# Mutating a minibinder against a mycothiol system anti-sigma-R factor

The target was a mycothiol system anti-sigma-R factor from Pseudomonadota, possibly a single domain of the protein. Its mostly helical site combined a hydrophobic stretch near the C-terminus with a mixed nonpolar and charged helix before it, joined by a loop.

Target sequence: MKPANKDMSCEDVLKHLFEFLDGELDHAVEGDIEQHLKRCRSCFSRADFERRLKQKLAEAAETEAPPSLRARVRSLITKF

Starting minibinder, 88 residues: SSPFTKEDRKELKKIAKEAYKAAGGDEDEQVKIVEKLLDFLEKKKVKNSKKRKRLKNLLNIFANAMANGNYEGMELAILAMMEVLKEN

The two are predicted to dock like this:
Amino acid sequence: MKPANKDMSCEDVLKHLFEFLDGELDHAVEGDIEQHLKRCRSCFSRADFERRLKQKLAEAAETEAPPSLRARVRSLITKF
Amino acid sequence: SSPFTKEDRKELKKIAKEAYKAAGGDEDEQVKIVEKLLDFLEKKKVKNSKKRKRLKNLLNIFANAMANGNYEGMELAILAMMEVLKEN
């Protein structure tokens, strides 16, 4: 039923990791993905980056810095 | 833009360490850290407007995470900046 095989490509792993970040994978598939990531450094780095970035963007949308800090940072960034 | 070097990675990690100490604390120190990070990014001479916009967004995410003591958010913003700077 579920593909438990060594033919899983890096793109297959990344596809499942995006689904994992959306909360749709079970733990058995998650374990298979983690094992593959240890073998494929490229997939691991990209998957970890995407997962963490997605999480931080969601957290940033929930809680803002104090207005005073936001204004000071915006002023600095305008010069960039 | 300038290539991303080992020295650049070291400097970003140094700035991140300072930010971890300022996280959830004094706003003046947090602004100083954002200034250091901005100065670093200016030295990379990024001219691509899409890259500059992404770096600006990441600077805002970084500052927001630092103000709220969100260490993971700070780490990811720095890592995201490294990835942007590595792109051709």

Binding was never measured: every structure and outcome here is a computational prediction.

Initially, binder helices 2 and 3 enclosed target L69, V73, L76, I77 and F80, while helix 4 touched target F49, L53 and K56. Each mutant was made from and compared with the baseline, the best design up to that point. Residues belong to the binder unless marked as the target's.

## 1. S49P, N60A and E83R

In helix 3, S49 had no lasting target contact and N60 grazed target V73 and I77. E83, in helix 4, lay against target F49.

The mutant was a better predicted binder and became the baseline. R83 kept the F49 contact and formed a salt bridge with target E50, while P49 and A60 touched little or nothing. Reversing the charge beside a target acid plausibly helped, though the mutations were not tested separately.

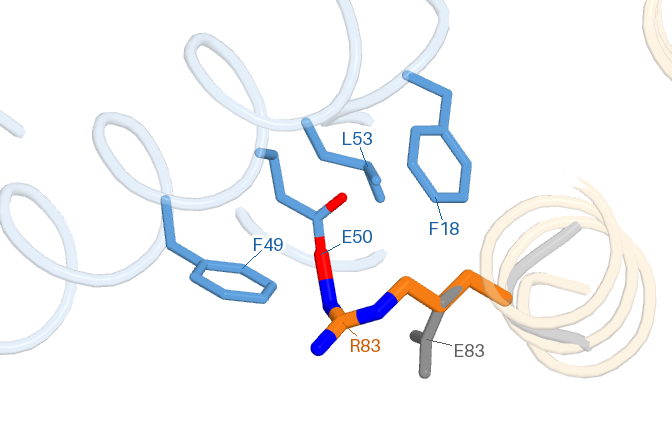
E83R near target F18, F49, E50 and L53, with the old binder overlaid on the new pose, the old side chain gray, the new one orange and target residues blue. Only one of the repeated predictions is pictured each time, with dashes for its possible hydrogen bonds; the text goes by what most predictions agree on, which may be fewer bonds.

## 2. Q30M, R52G and A77I

Q30 in helix 2 brushed target L69, R52 in helix 3 rested on target F80, and A77 in helix 4 only just reached target L57.

The predicted loss was large, and the baseline stood. No reliable complex emerged, so contacts could not explain it. Glycine may have destabilized helix 3, or isoleucine may have crowded a space suited to alanine.

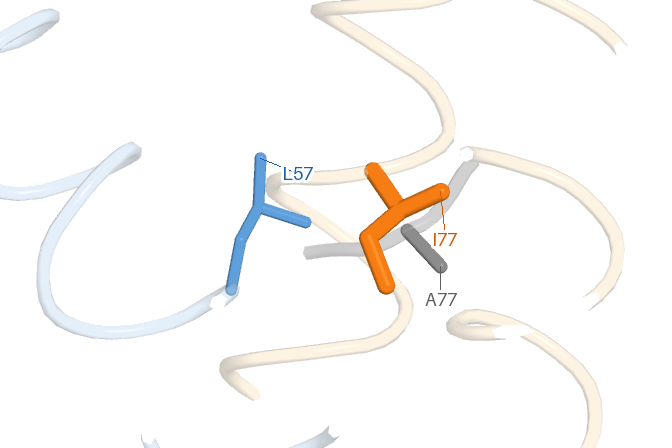
A77I beside target L57.

## 3. E27K and V84I

E27, in helix 2, hydrogen-bonded to target S68 and the L69 backbone and formed a salt bridge with target R72. V84, in helix 4, skimmed target F18.

The pair was predicted to be strongly deleterious and was discarded. The binder could not be placed with confidence. Lysine facing target R72 would replace attraction with repulsion, making E27K the likelier cause.

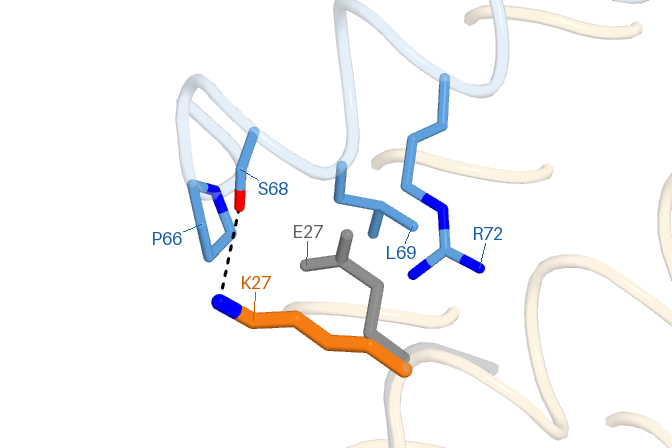
E27K with target P66, S68, L69 and R72.

## 4. A63V and N88D

A63, in helix 3, sat against target V73; the terminal N88 had no stable contact.

The mutant was predicted to be neutral and was not kept. V63 also reached target L69 and D88 stayed free, while N64 rearranged its backbone hydrogen bonds. The extra hydrophobic contact brought no evident benefit.

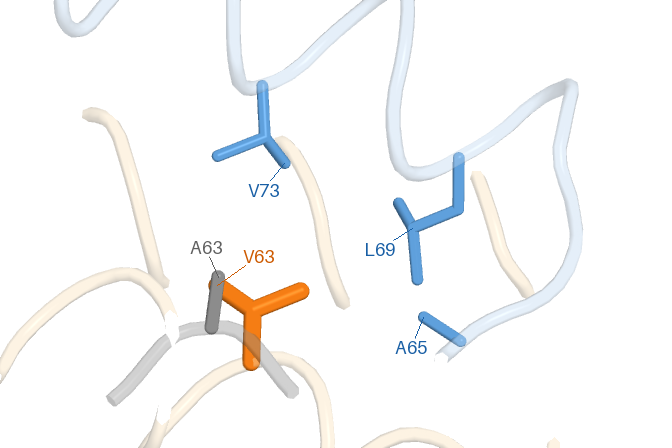
A63V among target A65, L69 and V73.

## 5. L38I and N64K

L38, in helix 2, contacted target L76 and F80. N64, in helix 3, hydrogen-bonded to the backbone of target A60, T63 and A65.

These mutations were predicted to strengthen binding, and both entered the baseline. I38 kept leucine's partners. K64 bonded to the target A61 backbone and lay along target T63 and E64. Elsewhere, K50 reached target E19 and K53 paired with target E24. Lysine may have suited the acidic loop, although the distant contacts could also have mattered.

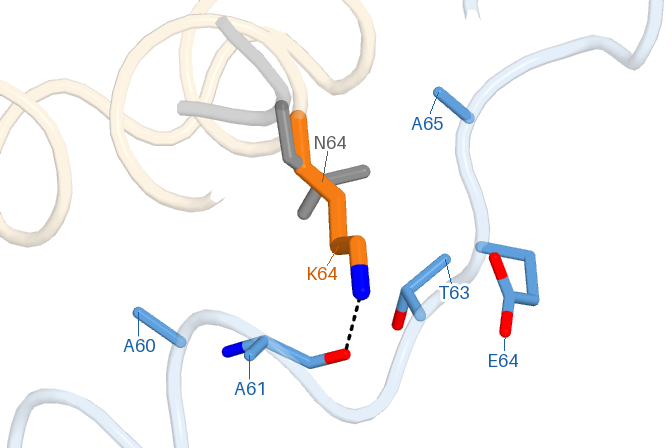
N64K beside target A60, A61, T63, E64 and A65.

## 6. K50F and L76E

K50, in helix 3, formed a salt bridge with target E19. L76, in helix 4, leaned on target L53 and K56.

The result was a poorer predicted binder, leaving the baseline unchanged. F50 lost touch with the target, and E76 kept the same neighbors. Losing an ion pair and placing a carboxylate against target L53 were both plausible costs.

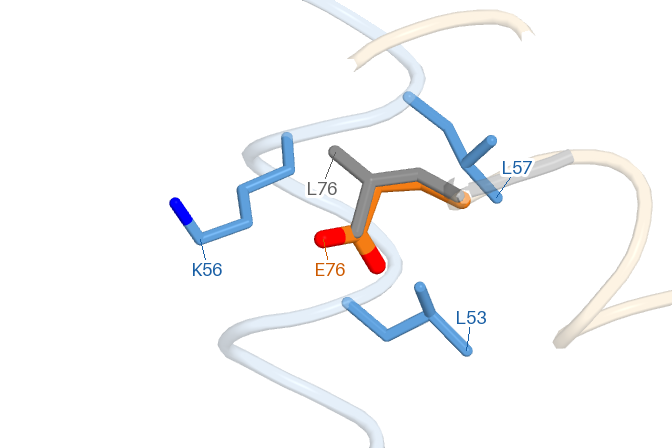
L76E with target L53, K56 and L57.

## 7. K64N, R83E and E87N

K64 bonded to the target A61 backbone, and R83 paired with target E50. E87, in the C-terminal tail, touched target F18 and lay near the like charge of target E50.

This combination was predicted to weaken binding and was dropped. N64 recovered its earlier hydrogen bonds and N87 bonded to target R46, but the salt bridges to target E50 and E24 disappeared. This supported the value of K64 or R83 without distinguishing between them.

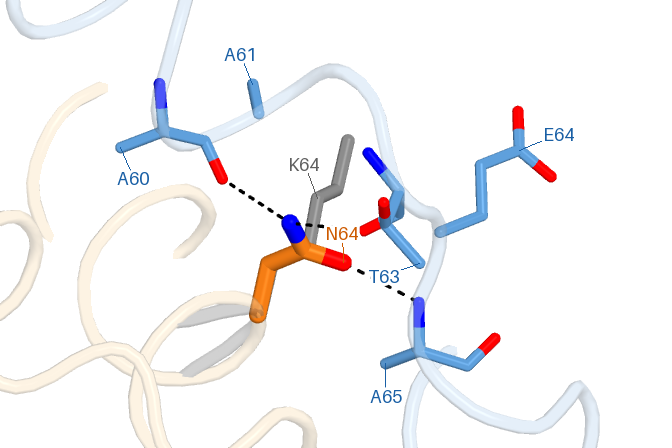
K64N near target A60, A61, T63, E64 and A65, with the old binder overlaid on the new pose.

## 8. L41F, R54K and A77K

L41 in helix 2 touched target F80, R54 in helix 3 lay on target F18, and A77 grazed target L57.

A large predicted loss ruled the mutant out. The binder shifted: F41 stayed on target F80 and K77 paired with target E59, but K54 made no lasting contact, and the links to target E19 and E24 vanished. Both enlargements of A77 accompanied large losses, suggesting limited room there, though neither was tested alone.

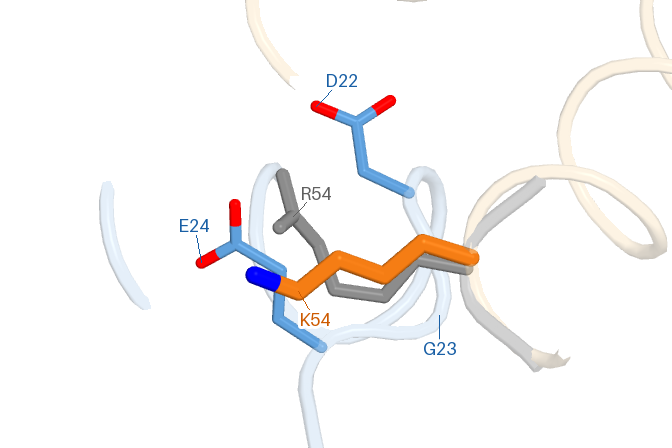
R54K near target D22, G23 and E24, with the old binder overlaid on the new pose.

## 9. R54M, A60M and N70L

R54 rested on target F18, and A60 brushed target I77. N70, in the loop after helix 3, had a marginal contact with target A60.

The changes were predicted to be deleterious and were not adopted. The pose moved, with M60 against target V73, R74 and I77, L70 against target T63, and M54 out of contact. Target E19 and E24 again lost their lysine partners, which the added hydrophobic packing apparently could not offset.

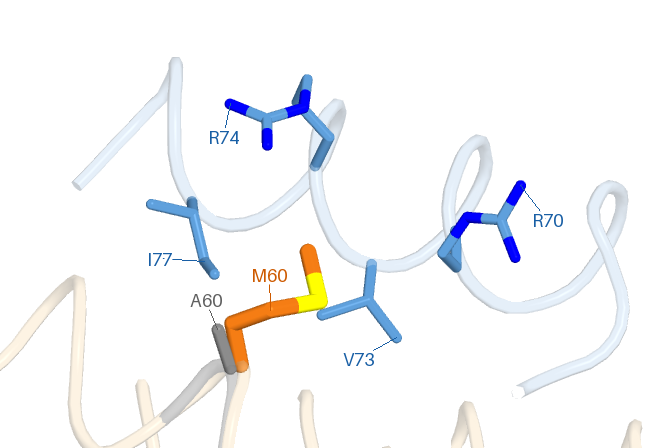
A60M near target R70, V73, R74 and I77, with the old binder overlaid on the new pose.

## 10. V34M and A63L

V34, in helix 2, touched target V73 and L76, while A63 met target V73 from helix 3.

The pair gave a predicted gain and formed the new baseline. M34 contacted target V73 and I77, and L63 spanned target A65, L69 and V73. Longer nonpolar side chains may have fitted this hydrophobic face better, but their separate contributions were unknown.

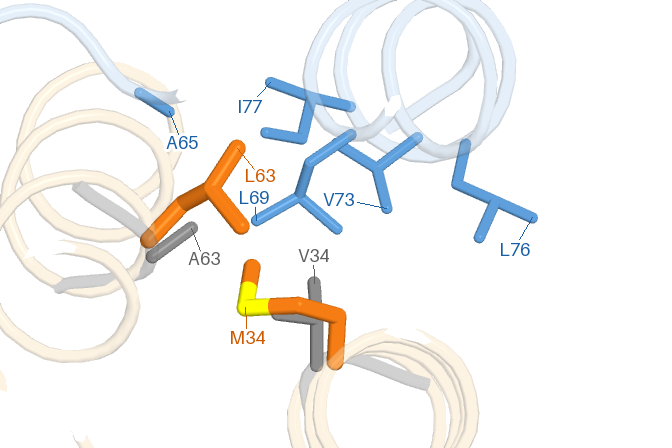
A63L and V34M with target A65, L69, V73, L76 and I77.

## 11. I61T, L63A and E87Q

I61, in helix 3, lay on target L57, and L63 covered target A65, L69 and V73. E87 touched target F18 and, in this baseline, paired with target R46.

The mutant was predicted to be beneficial, so it replaced the baseline. T61 met target A61, and Q87 kept F18 while bonding to the target K15 backbone. A63 touched only target V73, but E27 regained a hydrogen bond to the target L69 backbone that the previous step had cost. Leucine at 63 therefore appeared dispensable.

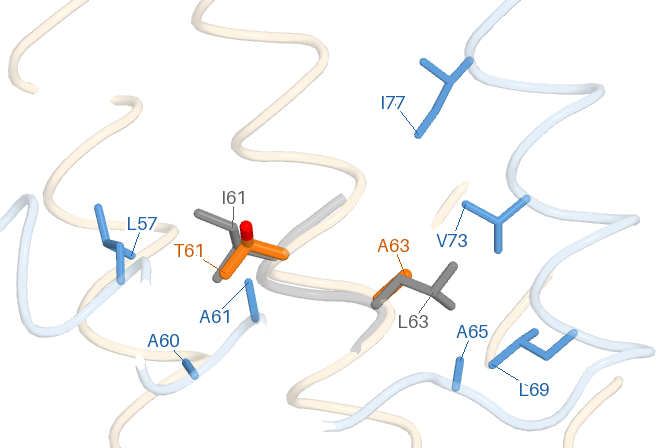
L63A and I61T with target L57, A60, A61, A65, L69, V73 and I77.

## 12. K64R and L76N

K64 bonded to the target A61 backbone and now paired with target E64. L76 contacted target L53 and K56.

Binding was predicted to weaken, and the baseline was retained. R64 reproduced lysine's contacts and N76 kept leucine's neighbors, while the bridge from K53 to target E24 was lost. As with L76E, a polar group against target L53 was a likely cost.

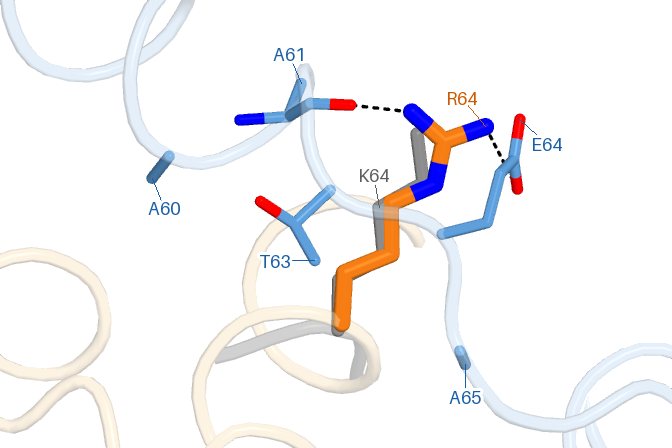
K64R beside target A60, A61, T63, E64 and A65.

## 13. R52Y and N70Q

R52 rested against target F80, and N70 skimmed target A60.

This mutant was a poorer predicted binder and was set aside. Y52 kept the F80 contact and bonded to its backbone, while Q70 remained peripheral. However, K56 lost its own bond to that backbone, and R54 lost a salt bridge the baseline had with target D22. These indirect losses may have outweighed the new bond.

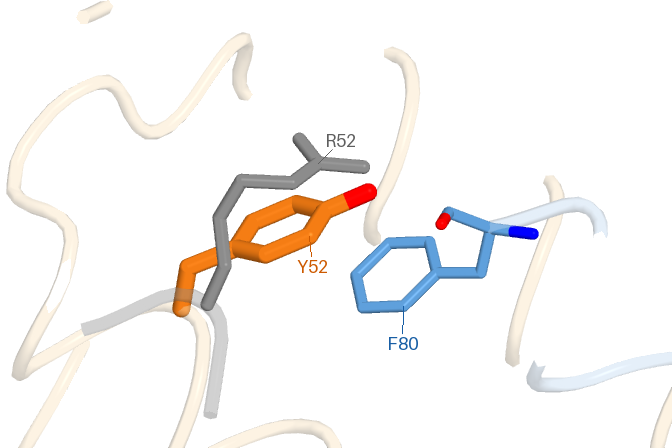
R52Y beside target F80.

## 14. A63I and N88S

A63 touched target V73, and N88 faintly contacted target K15.

The predicted effect was neutral, so the baseline stayed. I63 added target L69 and S88 was free, but E27 lost its bond to the target L69 backbone, as it had with L63. Bulk here seemed to trade one contact for another.

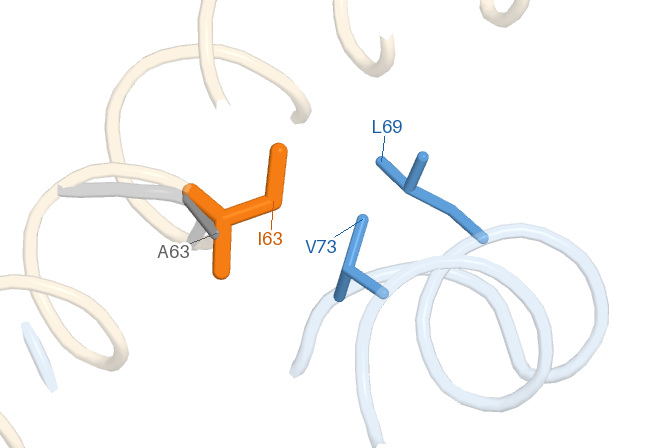
A63I with target L69 and V73.

## 15. S2L and M34I

S2, in the N-terminal tail, had no persistent target contact. M34 lay against target V73.

Predicted binding was essentially unchanged, and neither mutation was kept. L2 stayed clear of the target, I34 moved to target L76, and R54 replaced K53 as the partner of target E24. Position 34 apparently tolerated more than one nonpolar shape.

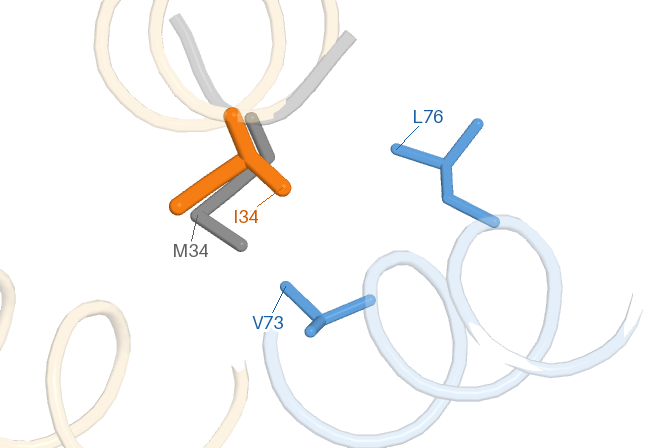
M34I with target V73 and L76.

## 16. E35R and R52L

E35, in helix 2, contacted target L76, and R52 contacted target F80.

The pair was predicted to be neutral and was not carried forward. R35 only grazed target L76, while L52 preserved the packing on target F80. Position 52 seemed to need aliphatic contact more than charge, consistent with the losses in the glycine and tyrosine mutants.

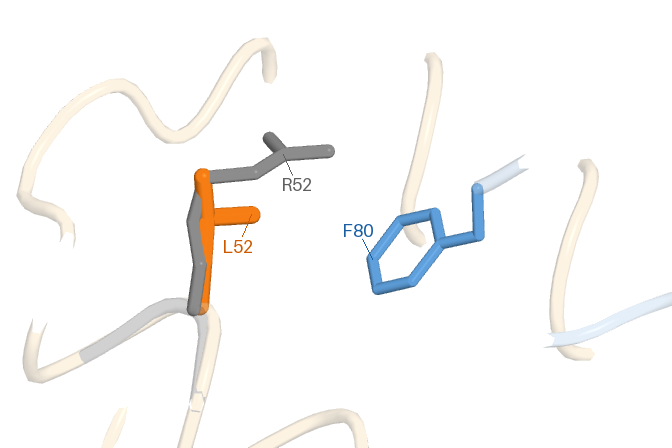
R52L beside target F80.

## 17. E27K, R54K and K56Q

E27 engaged target S68, L69 and R72, and R54 touched target F18 and paired with target D22. K56, in helix 3, lay on target I77 and F80.

The outcome was a predicted loss, and the baseline held. K27 still bonded to target S68 but lost the R72 salt bridge, and K54 scarcely reached target D22. Q56 kept its packing and added a bond to the target I77 backbone. The lost ion pairs were the likeliest cause, in line with earlier mutants at 27 and 54.

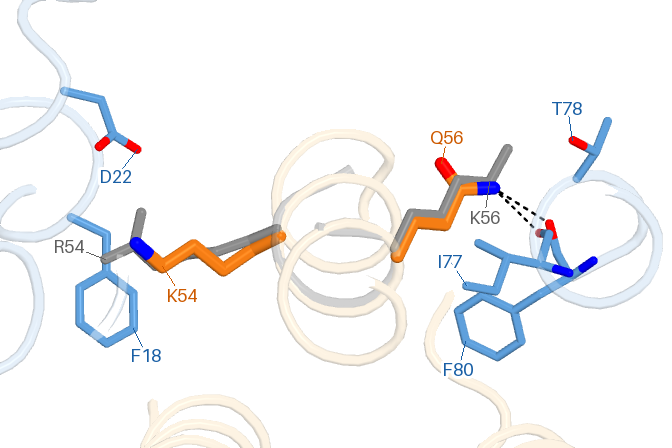
K56Q and R54K with target F18, D22, I77, T78 and F80.

## The best design and what the target favors

Mutant 11 was the best overall, a far better predicted binder than the start, with a confidently modelled interface. It carried V34M, L38I, S49P, N60A, I61T, N64K, E83R and E87Q.

Final sequence: SSPFTKEDRKELKKIAKEAYKAAGGDEDEQVKIMEKLIDFLEKKKVKNPKKRKRLKNLLATFAKAMANGNYEGMELAILAMMRVLKQN

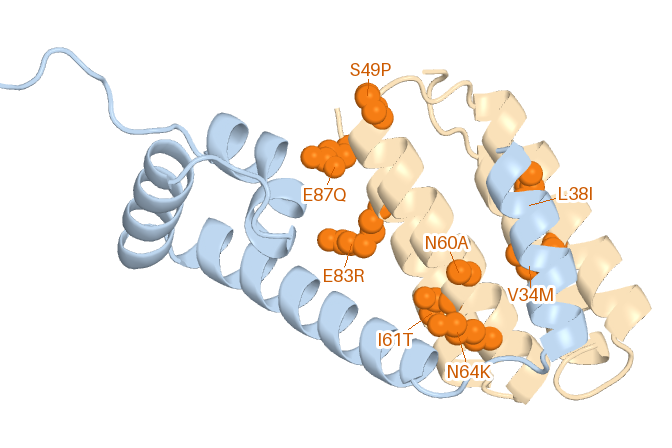
The final complex, with the target pale blue, the binder pale orange and side chains that differ from the start as orange spheres.

The predictions favored nonpolar packing on target V73, L76, I77 and F80, supplied by M34, I38, L41, L55, L59 and the aliphatic stems of R52 and K56. They also favored leucine at 76, against target L53. Alanine sufficed at 63, where larger side chains offered no consistent advantage.

Around this core, the predictions favored complementary charges: E27 and D28 facing target R72, K64 facing target E64, R83 facing target E50, and K50, K53 and R54 facing target E19, E24 and D22, respectively. Arginine at 54 also covered target F18, which neither lysine nor methionine did.

The predictions argued against lysine at 27, glycine or tyrosine at 52, replacing R54, polar residues at 76, and larger residues at 77. Because mutations always came in groups, each of these preferences remains an inference.